The starting design is an 80-residue minibinder that lays its first helix against a DJ-1/PfpI domain-containing protein from Agaricineae. All structures and binding outcomes here are computed predictions, and none comes from an experiment.

Target sequence: MSPQELSVGLILLPEHQWLDAAGCTDYLFNHSYAILSQLYASNPSLVAKAPRMKFHYISSDLSPINASSGAPQTPSCTFDGCPFVDIIIVPGADPLAEPPKGFIEFIQTRYADPKFKALLMVCTGSMVVARAGILDGHQVCSNKFVLKMFATSGALDKKVKWVGDRRWIVDGKLWSAAGVTSGIDLAAEFARVHFDPEIVQAAKDISEYKPNPAQPDHFAYLTEGVEL

Starting binder sequence: MTQEEKDKILMDLQPQMLGHQVLIRIGQNKIEKAQKAIDSGKISDAERAESKTTIAESKVAIAENEAEFDKVLAKYNAVL

In silico complex, binder last:
């Protein structure tokens, strides 16, 4: 079997939740040839199955941005200069902030490309993406606490079928997770679907992590009492 | 009232207060965007009038939500 290649774009939204970005991205990385060739050198047949990964850290320009807790992040490319990516990860950020210059057009253009595989949206990342209009009519998870806030105020975008009873959901190319740690589960589901089962098991072992299913969701109660 | 009953009431009231804060912030963002458009000097007379209407309506919405926030906060504090 020829080794897979996967090109990943991470959107560095200003003030994004750091773990949304890091958790999803690093769990995918733990499936890569780069890490498995180091840790499983004694098993060359396994290593031969590992995907080669390229990561692009994307923003409106190359100036550093701060993630939550103040962590400085340096983009590797701009929206205009970003190479083709198989998937895009959008971490949670302020859904009421003005989207970065170029973000909306980038999301619309890349989502429409037939070669594009998946948009992974974590926490409030789906609310940010909703402003691009590509979520209309689709089932989408988001941060449950924030869903309740927006539903209670009447500000929740009614064109999207927001889902409050699970940790993550997949609707075609639209992959969405609820609160922060659900994003790691979402990345694990992407890996389960796209990579060799032996690679998936190796990544679980390296990470000491057991992915949670979409349901049941212990936090479904957070959206009780509101219509989504 | 038991502590459990108080906690349930507070859990219901907190999202209402935060929801009013969401609407206040939406109004503030509308004002900022409309004012920037006016200040640019690059919009039509019709667009300028529409922007001024947006500002006026948003100020009213902010004041209404501030008043509602205060009412819910008073209920919240009465339960503490």
């Amino acid at each position: 079997m020829s080794p897979q290649e996967l090109s990943v774009g991470l959107i560095l939204l200003p003030e994004h939740q750091w773990l949304d970005a890091a958790g999803c991205t690093d769990y995918l990385f733990n499936h890569s040839y780069a890490i498995l060739s180091q840790l499983y050198a004694s098993n060359p047949s396994l290593v031969a199955k590992a995907p080669r990964m390229k990561f692009h850290y994307i923003s409106s320009d190359l100036s550093p941005i701060n993630a939550s807790s103040g962590a400085p992040q340096t983009p590797s490319c701009t929206f205009d200069g970003c190479p083709f990516v198989d998937i895009i990860i959008v971490p949670g950020a302020d859904p009421l902030a003005e989207p970065p210059k170029g973000f909306i057009e980038f999301i619309q253009t890349r989502y429409a490309d037939p070669k594009f595989k998946a948009l992974l949206m974590v926490c409030t990342g789906s609310m940010v993406v909703a402003r691009a209009g590509i979520l209309d009519g689709h089932q989408v998870c988001s941060n449950k606490f924030v869903l309740k806030m927006f539903a209670t105020s009447g500000a929740l975008d009614k064109k999207v079928k927001w889902v409050g009873d699970r940790r993550w959901i997949v609707d075609g190319k639209l992959w969405s997770a609820a609160g922060v740690t659900s994003g790691i589960d979402l990345a694990a589901e992407f890996a389960r679907v796209h990579f060799d089962p032996e690679i998936v098991q190796a990544a679980k072992d390296i990470s000491e992590y057991k992915p949670n299913p979409a349901q049941p969701d212990h936090f479904a109660y957070l959206t009780e009492g509101v219509e989504l | 009232m038991t502590q459990e009953e108080k906690d349930k009431i507070l859990m219901d009231l907190q999202p209402q207060m935060l929801g009013h804060q969401v609407l206040i912030r939406i109004g503030q963002n509308k004002i900022e965007k409309a004012q920037k458009a006016i200040d640019s000097g690059k919009i039509s007379d019709a667009e300028r009038a529409e922007s001024k209407t947006t500002i006026a309506e948003s100020k009213v919405a902010i004041a209404e939500n501030e008043a509602e926030f205060d009412k819910v906060l008073a209920k919240y504090n009465a339960v503490l």

Along that helix, the binder's Pro15 rests on the target's Lys148, Leu18 on Phe145 and Met149, Val22 on Phe150 and Ser153, and Leu23 on Ser153, all in a helical part of the target. Farther on, the binder meets a target loop: Arg25 forms a salt bridge with the loop's Asp94, Arg25 and Ile26 lie against its Leu96, and Asn29 hydrogen-bonds to the Leu96 backbone. Each mutant below alters the binder and is made from, and compared with, the best design so far.

What happens on changing Pro15 to Glu and Gln16 to Val? Predicted binding is reduced. Pro15 sits against the target's Lys148 and Gln16 grazes its Thr152, but the mutant cannot be placed with confidence. A glutamate beside a lysine might suggest a salt bridge, yet there is no evidence of one here.

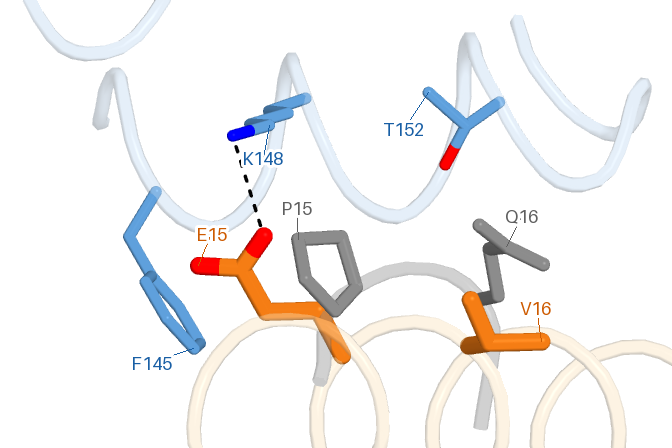
Pro15 to Glu and Gln16 to Val, with old side chains in gray, new ones in orange, and the target's Phe145, Lys148 and Thr152 in blue. The close-ups each come from a single predicted structure, whose polar contacts are dashed; the discussion ignores those that don't recur across predictions.

How does the design respond to Arg25 to Phe? Predicted affinity falls sharply, and no reliable bound arrangement emerges. Arginine offers a positive tip to the target's Asp94 and a hydrocarbon stem to Leu96. Phenylalanine is nonpolar and cannot pair with aspartate, so the missing salt bridge is a likely cause.

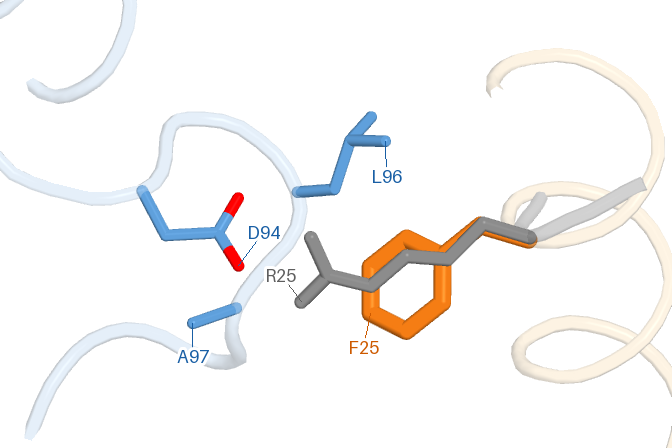
Arg25 to Phe beside the target's Asp94, Leu96 and Ala97.

What comes of pairing Gly19 to Ala with Leu23 to Phe? The mutant ranks far lower. Beforehand, Gly19 only brushes the target's Met149 and Ser153, while Leu23 leans on Ser153; afterward, the binder's position is uncertain. Both substitutions add bulk near the same serine, but their effects cannot be separated here.

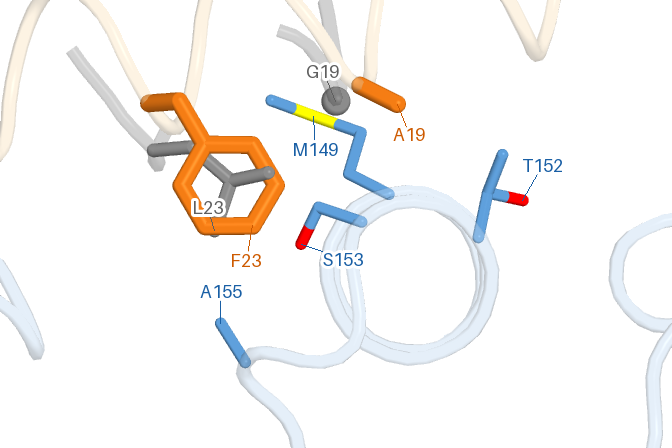
Gly19 to Ala and Leu23 to Phe near the target's Met149, Thr152 and Ser153.

Where does a mutant with Arg25 to Ile and Ile26 to Val stand? It is predicted to bind much more weakly, with no dependable placement. Both original residues contact the target's Leu96. Their shorter replacements may cover it less well, and isoleucine has no charge to offer Asp94.

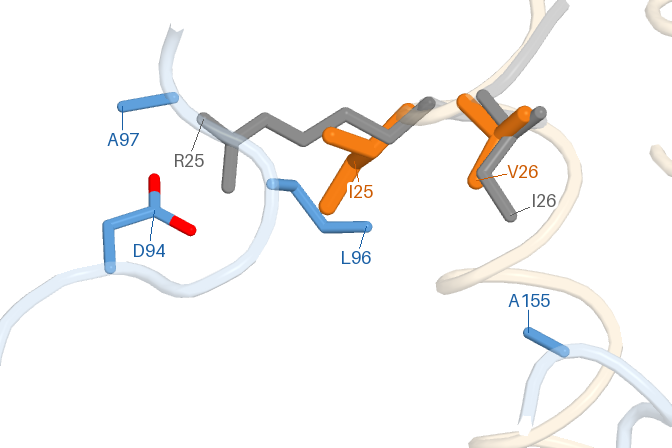
Arg25 to Ile and Ile26 to Val by the target's Asp94, Leu96 and Ala97.

What is the effect of Met11 to Leu with Pro15 to Ala? The pair is predicted to stabilize the complex, and both substitutions are carried forward. Met11 has no consistent partner, whereas Leu11 nestles against the target's Tyr221 and Leu222, a natural setting for a nonpolar side chain. Ala15 keeps the contact with Lys148, and the binder's Gln14 gains one with the target's Phe145. Removing proline may also make the helix more regular, though neither substitution can be credited alone.

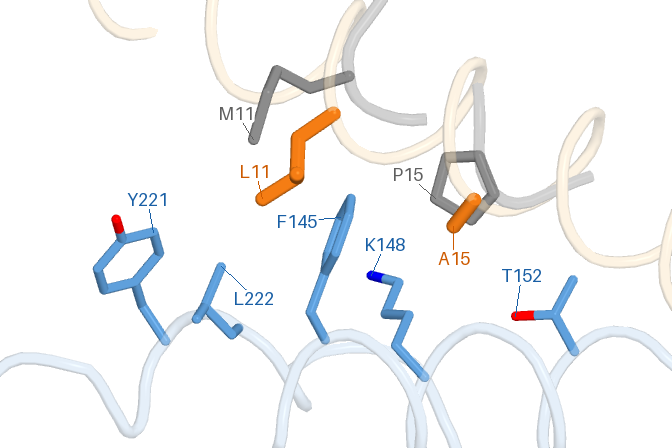
Met11 to Leu and Pro15 to Ala with the target's Phe145, Lys148, Tyr221 and Leu222.

How do Leu18 to Val and Lys33 to Arg fare together? Predicted binding is greatly reduced. Leu18 lies on the target's Phe145 and Met149, Lys33 makes no lasting contact, and the mutant has no trustworthy bound structure. Valine branches close to the backbone and suits helices less well than leucine, which may contribute.

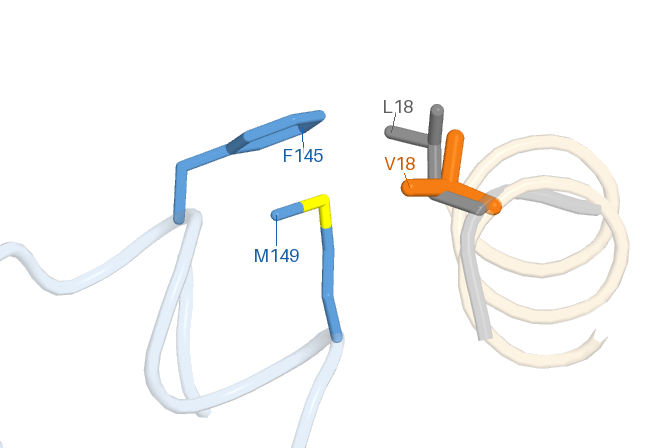
Leu18 to Val beside the target's Phe145 and Met149.

Does Gln16 to Asp make a difference? Predicted binding is essentially unchanged, and Gln16 stays. Either side chain just skims the target's Thr152, which suggests that this position is too peripheral for the added charge to matter.

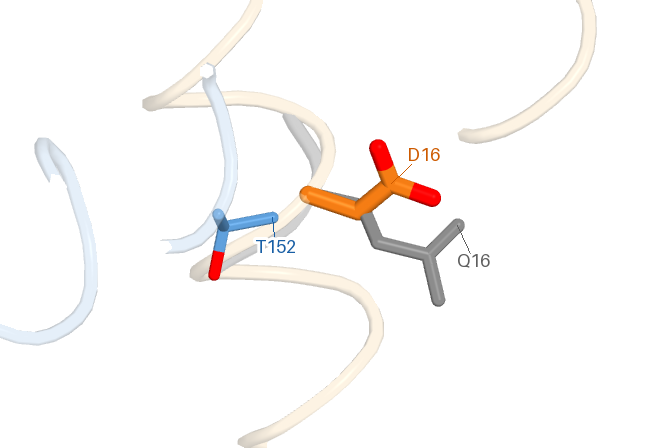
Gln16 to Asp next to the target's Thr152.

What follows from Gln16 to Met with Ile26 to Ser? The pair is predicted to destabilize the complex severely, leaving the binder without a clear docking position. Gln16 hardly reaches the target's Thr152, while Ile26 presses on Leu96. Trading that hydrophobic contact for a small polar side chain is the likelier cause, although it is not tested alone.

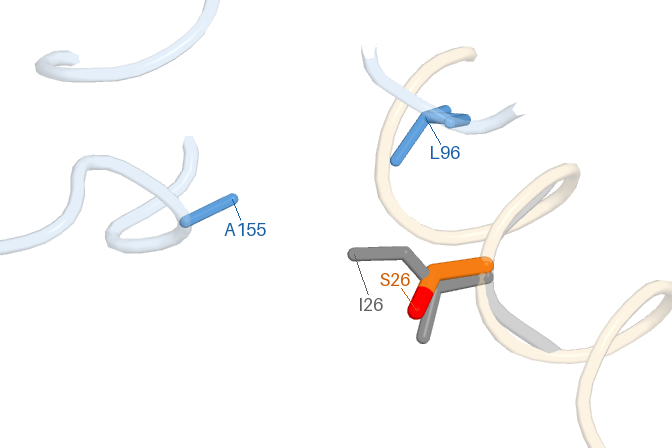
Ile26 to Ser near the target's Leu96 and Ala155.

What do Gly19 to Ala and Val22 to Ile do in combination? Predicted affinity rises, and this becomes the best design so far. Where glycine makes only glancing contact, the methyl group of Ala19 settles on the target's Thr152 and Ser153. Ile22 keeps Phe150 and Ser153 and adds Met149. These small enlargements probably fill spare room, and alanine also favors a helix. Since Ala19 is acceptable here, Phe23 becomes the stronger suspect in the earlier mutant containing both.

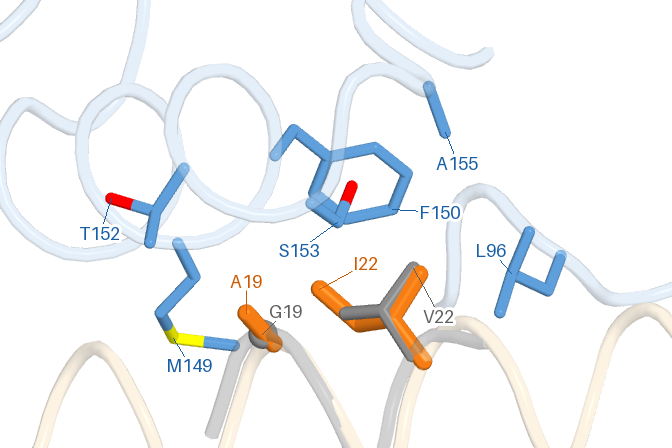
Gly19 to Ala and Val22 to Ile among the target's Met149, Phe150, Thr152 and Ser153.

How does the binder do with Leu11 to Glu and Asp12 to Ser? It ranks far lower. In the best design so far, Leu11 contacts the target's Tyr221 and Asp12 forms a salt bridge with its Lys148. Neither replacement holds on to the target, and the binder's Ala15 loses its contact with Lys148 too. Hydrophobic packing and a charge pair vanish together, so either loss could be responsible.

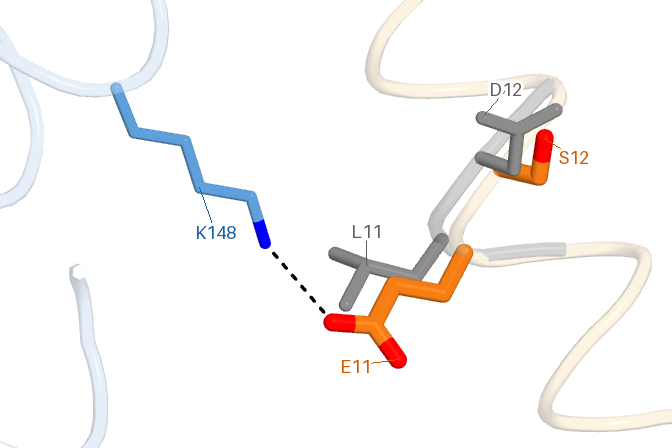
Leu11 to Glu and Asp12 to Ser near the target's Lys148, with the old binder superimposed on the new pose.

What results from Ala19 to Leu plus Arg25 to Asp? Predicted affinity falls steeply, and how the mutant would sit is unresolved. Leucine may be too large for alanine's place against the target's Thr152 and Ser153. Aspartate gives up arginine's long reach over Leu96 and puts a negative charge near Asp94, plausibly turning attraction into repulsion.

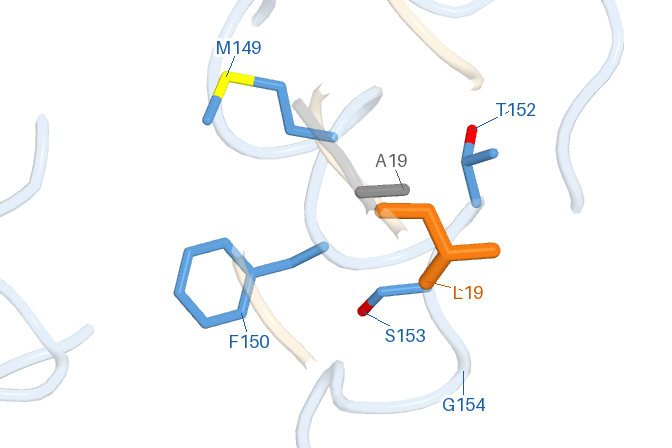
Ala19 to Leu near the target's Met149, Thr152 and Ser153, with the mutant superimposed on the earlier design's pose.

And what of Leu18 to Phe with Ala19 to Thr? This mutant is predicted to bind far more weakly and finds no convincing fit. Leu18 faces the target's Phe145 and Met149, and Ala19 faces Thr152 and Ser153. Enlarging both neighbors may crowd the helices apart, whatever an aromatic ring might offer Phe145.

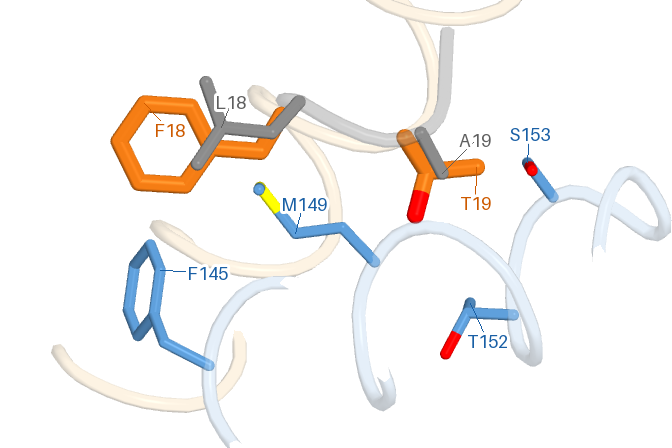
Leu18 to Phe and Ala19 to Thr with the target's Phe145, Met149, Thr152 and Ser153.

What does Asn29 to Phe do? It is predicted to destabilize the complex greatly, and the binder's placement becomes doubtful. The asparagine amide hydrogen-bonds to the backbone of the target's Leu96. A phenyl ring cannot do that, so the lost bond, the added bulk or both probably account for the result.

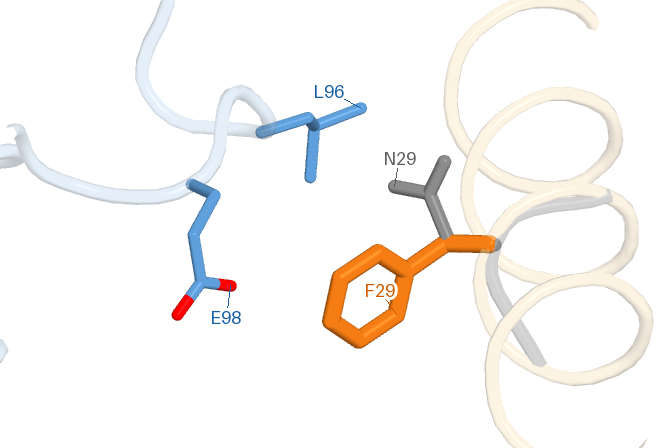
Asn29 to Phe by the target's Leu96 and Glu98, with the mutant overlaid on the earlier design's pose.

How does Leu23 to Ser compare? Predicted binding is strongly reduced. Leucine sits firmly against the target's Ser153, whereas serine scarcely reaches it. Although the partner is polar, what seems to count is a side chain of the right length and shape to cover it.

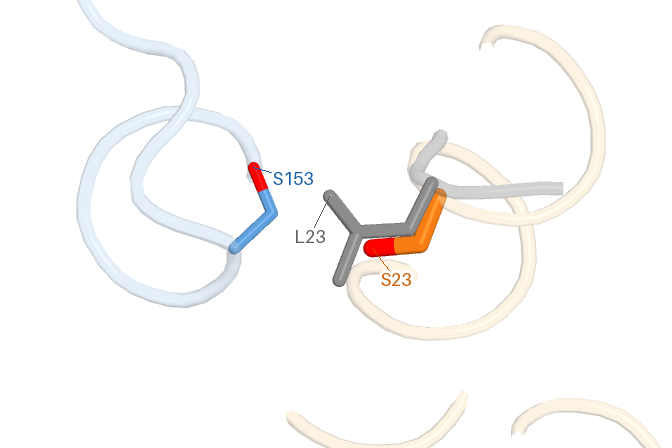
Leu23 to Ser opposite the target's Ser153.

What is the outcome of Arg25 to Leu? The mutant ranks far lower and has no well-defined position on the target. Leucine could in principle pack against the target's Leu96, but it cannot replace the salt bridge to Asp94. Every replacement tried here removes the positive charge, which supports the inference that nonpolar contact is not enough.

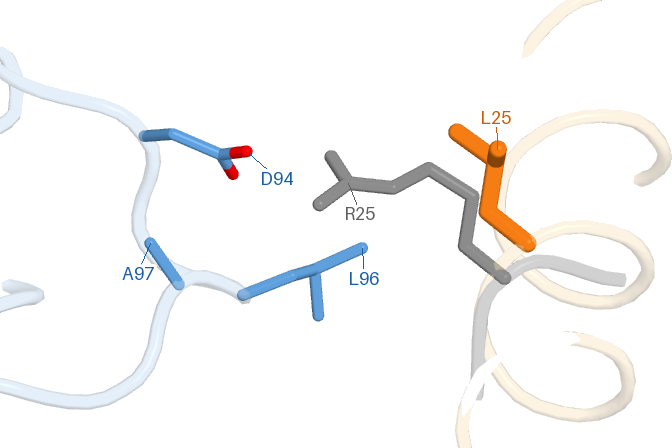
Arg25 to Leu beside the target's Asp94, Leu96 and Ala97.

Where do Gln16 to Asn and Leu18 to Thr leave the design? Predicted affinity falls. Asn16, like glutamine, only grazes the target's Thr152, while Thr18 keeps the contact with Met149 and loses the one with Phe145. Threonine shares valine's branching near the backbone and may likewise suit the helix poorly, but this pair does not isolate a cause.

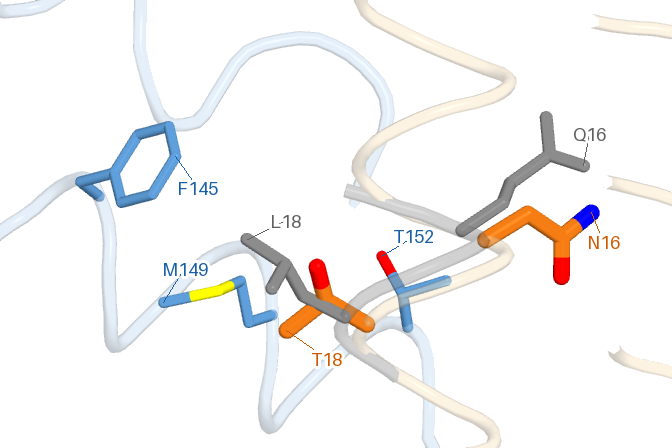
Gln16 to Asn and Leu18 to Thr with the target's Phe145, Met149 and Thr152.

What happens with Leu18 to Arg? Predicted binding is about the same, so Leu18 is kept. Arginine also touches the target's Met149 without Phe145. Contact with Phe145 from this position therefore looks dispensable, and its loss alone is unlikely to explain the threonine mutant.

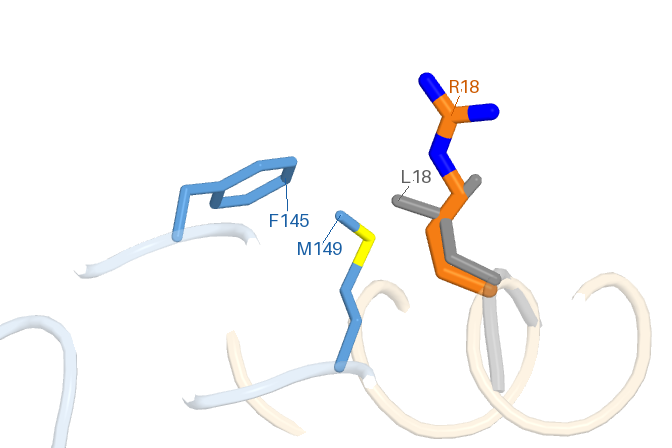
Leu18 to Arg near the target's Phe145 and Met149.

How does Leu18 to Gly fare? The mutant is predicted to bind far more tightly, and the substitution is kept. Leucine's packing against the target's Phe145 and Met149 gives way to a faint touch on Met149, so these contacts do not explain the gain. Removing the side chain might let the helix seat itself better, but that is conjecture.

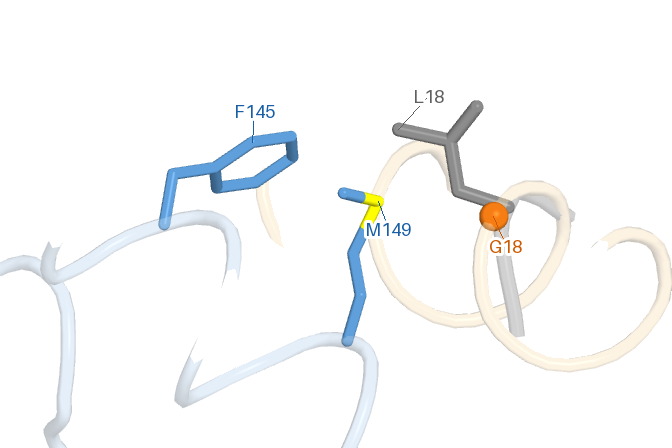
Leu18 to Gly near the target's Phe145 and Met149.

This mutant is the best design overall, ranking far higher than the start, with a confidently predicted interface. It carries Met11 to Leu, Pro15 to Ala, Leu18 to Gly, Gly19 to Ala and Val22 to Ile.

Final binder sequence: MTQEEKDKILLDLQAQMGAHQILIRIGQNKIEKAQKAIDSGKISDAERAESKTTIAESKVAIAENEAEFDKVLAKYNAVL

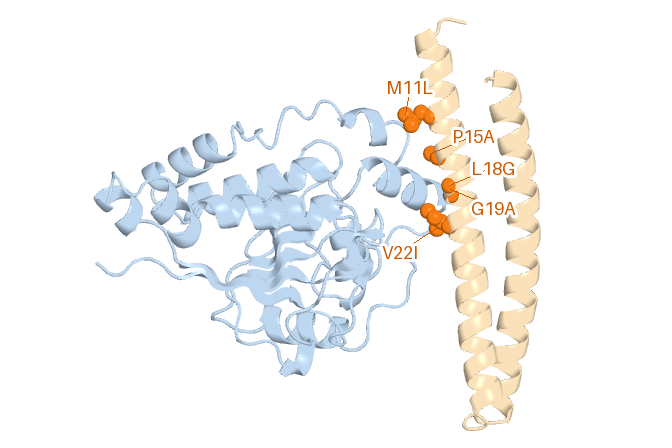
The whole final complex, with the target in pale blue, the binder in pale orange and side chains that differ from the start as orange spheres.

For this target, the predictions favor a helix with closely fitted nonpolar side chains and a salt bridge toward each end of the interface. At one end, the binder's Leu11 covers the target's Phe145, Tyr221 and Leu222, while acidic Asp12 and small Ala15 meet its Lys148. In the middle, they favor glycine at binder position 18, alanine at 19 against the target's Thr152 and Ser153, isoleucine at 22 against Met149, Phe150 and Ser153, and leucine at 23 over Ser153. At the target loop, they favor positively charged Arg25 for Asp94, hydrophobic Ile26 for Leu96, and the Asn29 amide for the Leu96 backbone. Binder position 16 appears to contribute little.

The clearest things to avoid, judging by single substitutions, are nonpolar replacements for Arg25, a small polar residue at 23 and an aromatic ring at 29. With less certainty, the predictions for paired substitutions also argue against extra bulk at 19 or 23, against valine, threonine or phenylalanine at 18, against shrinking Ile26, and against giving up Leu11 and Asp12.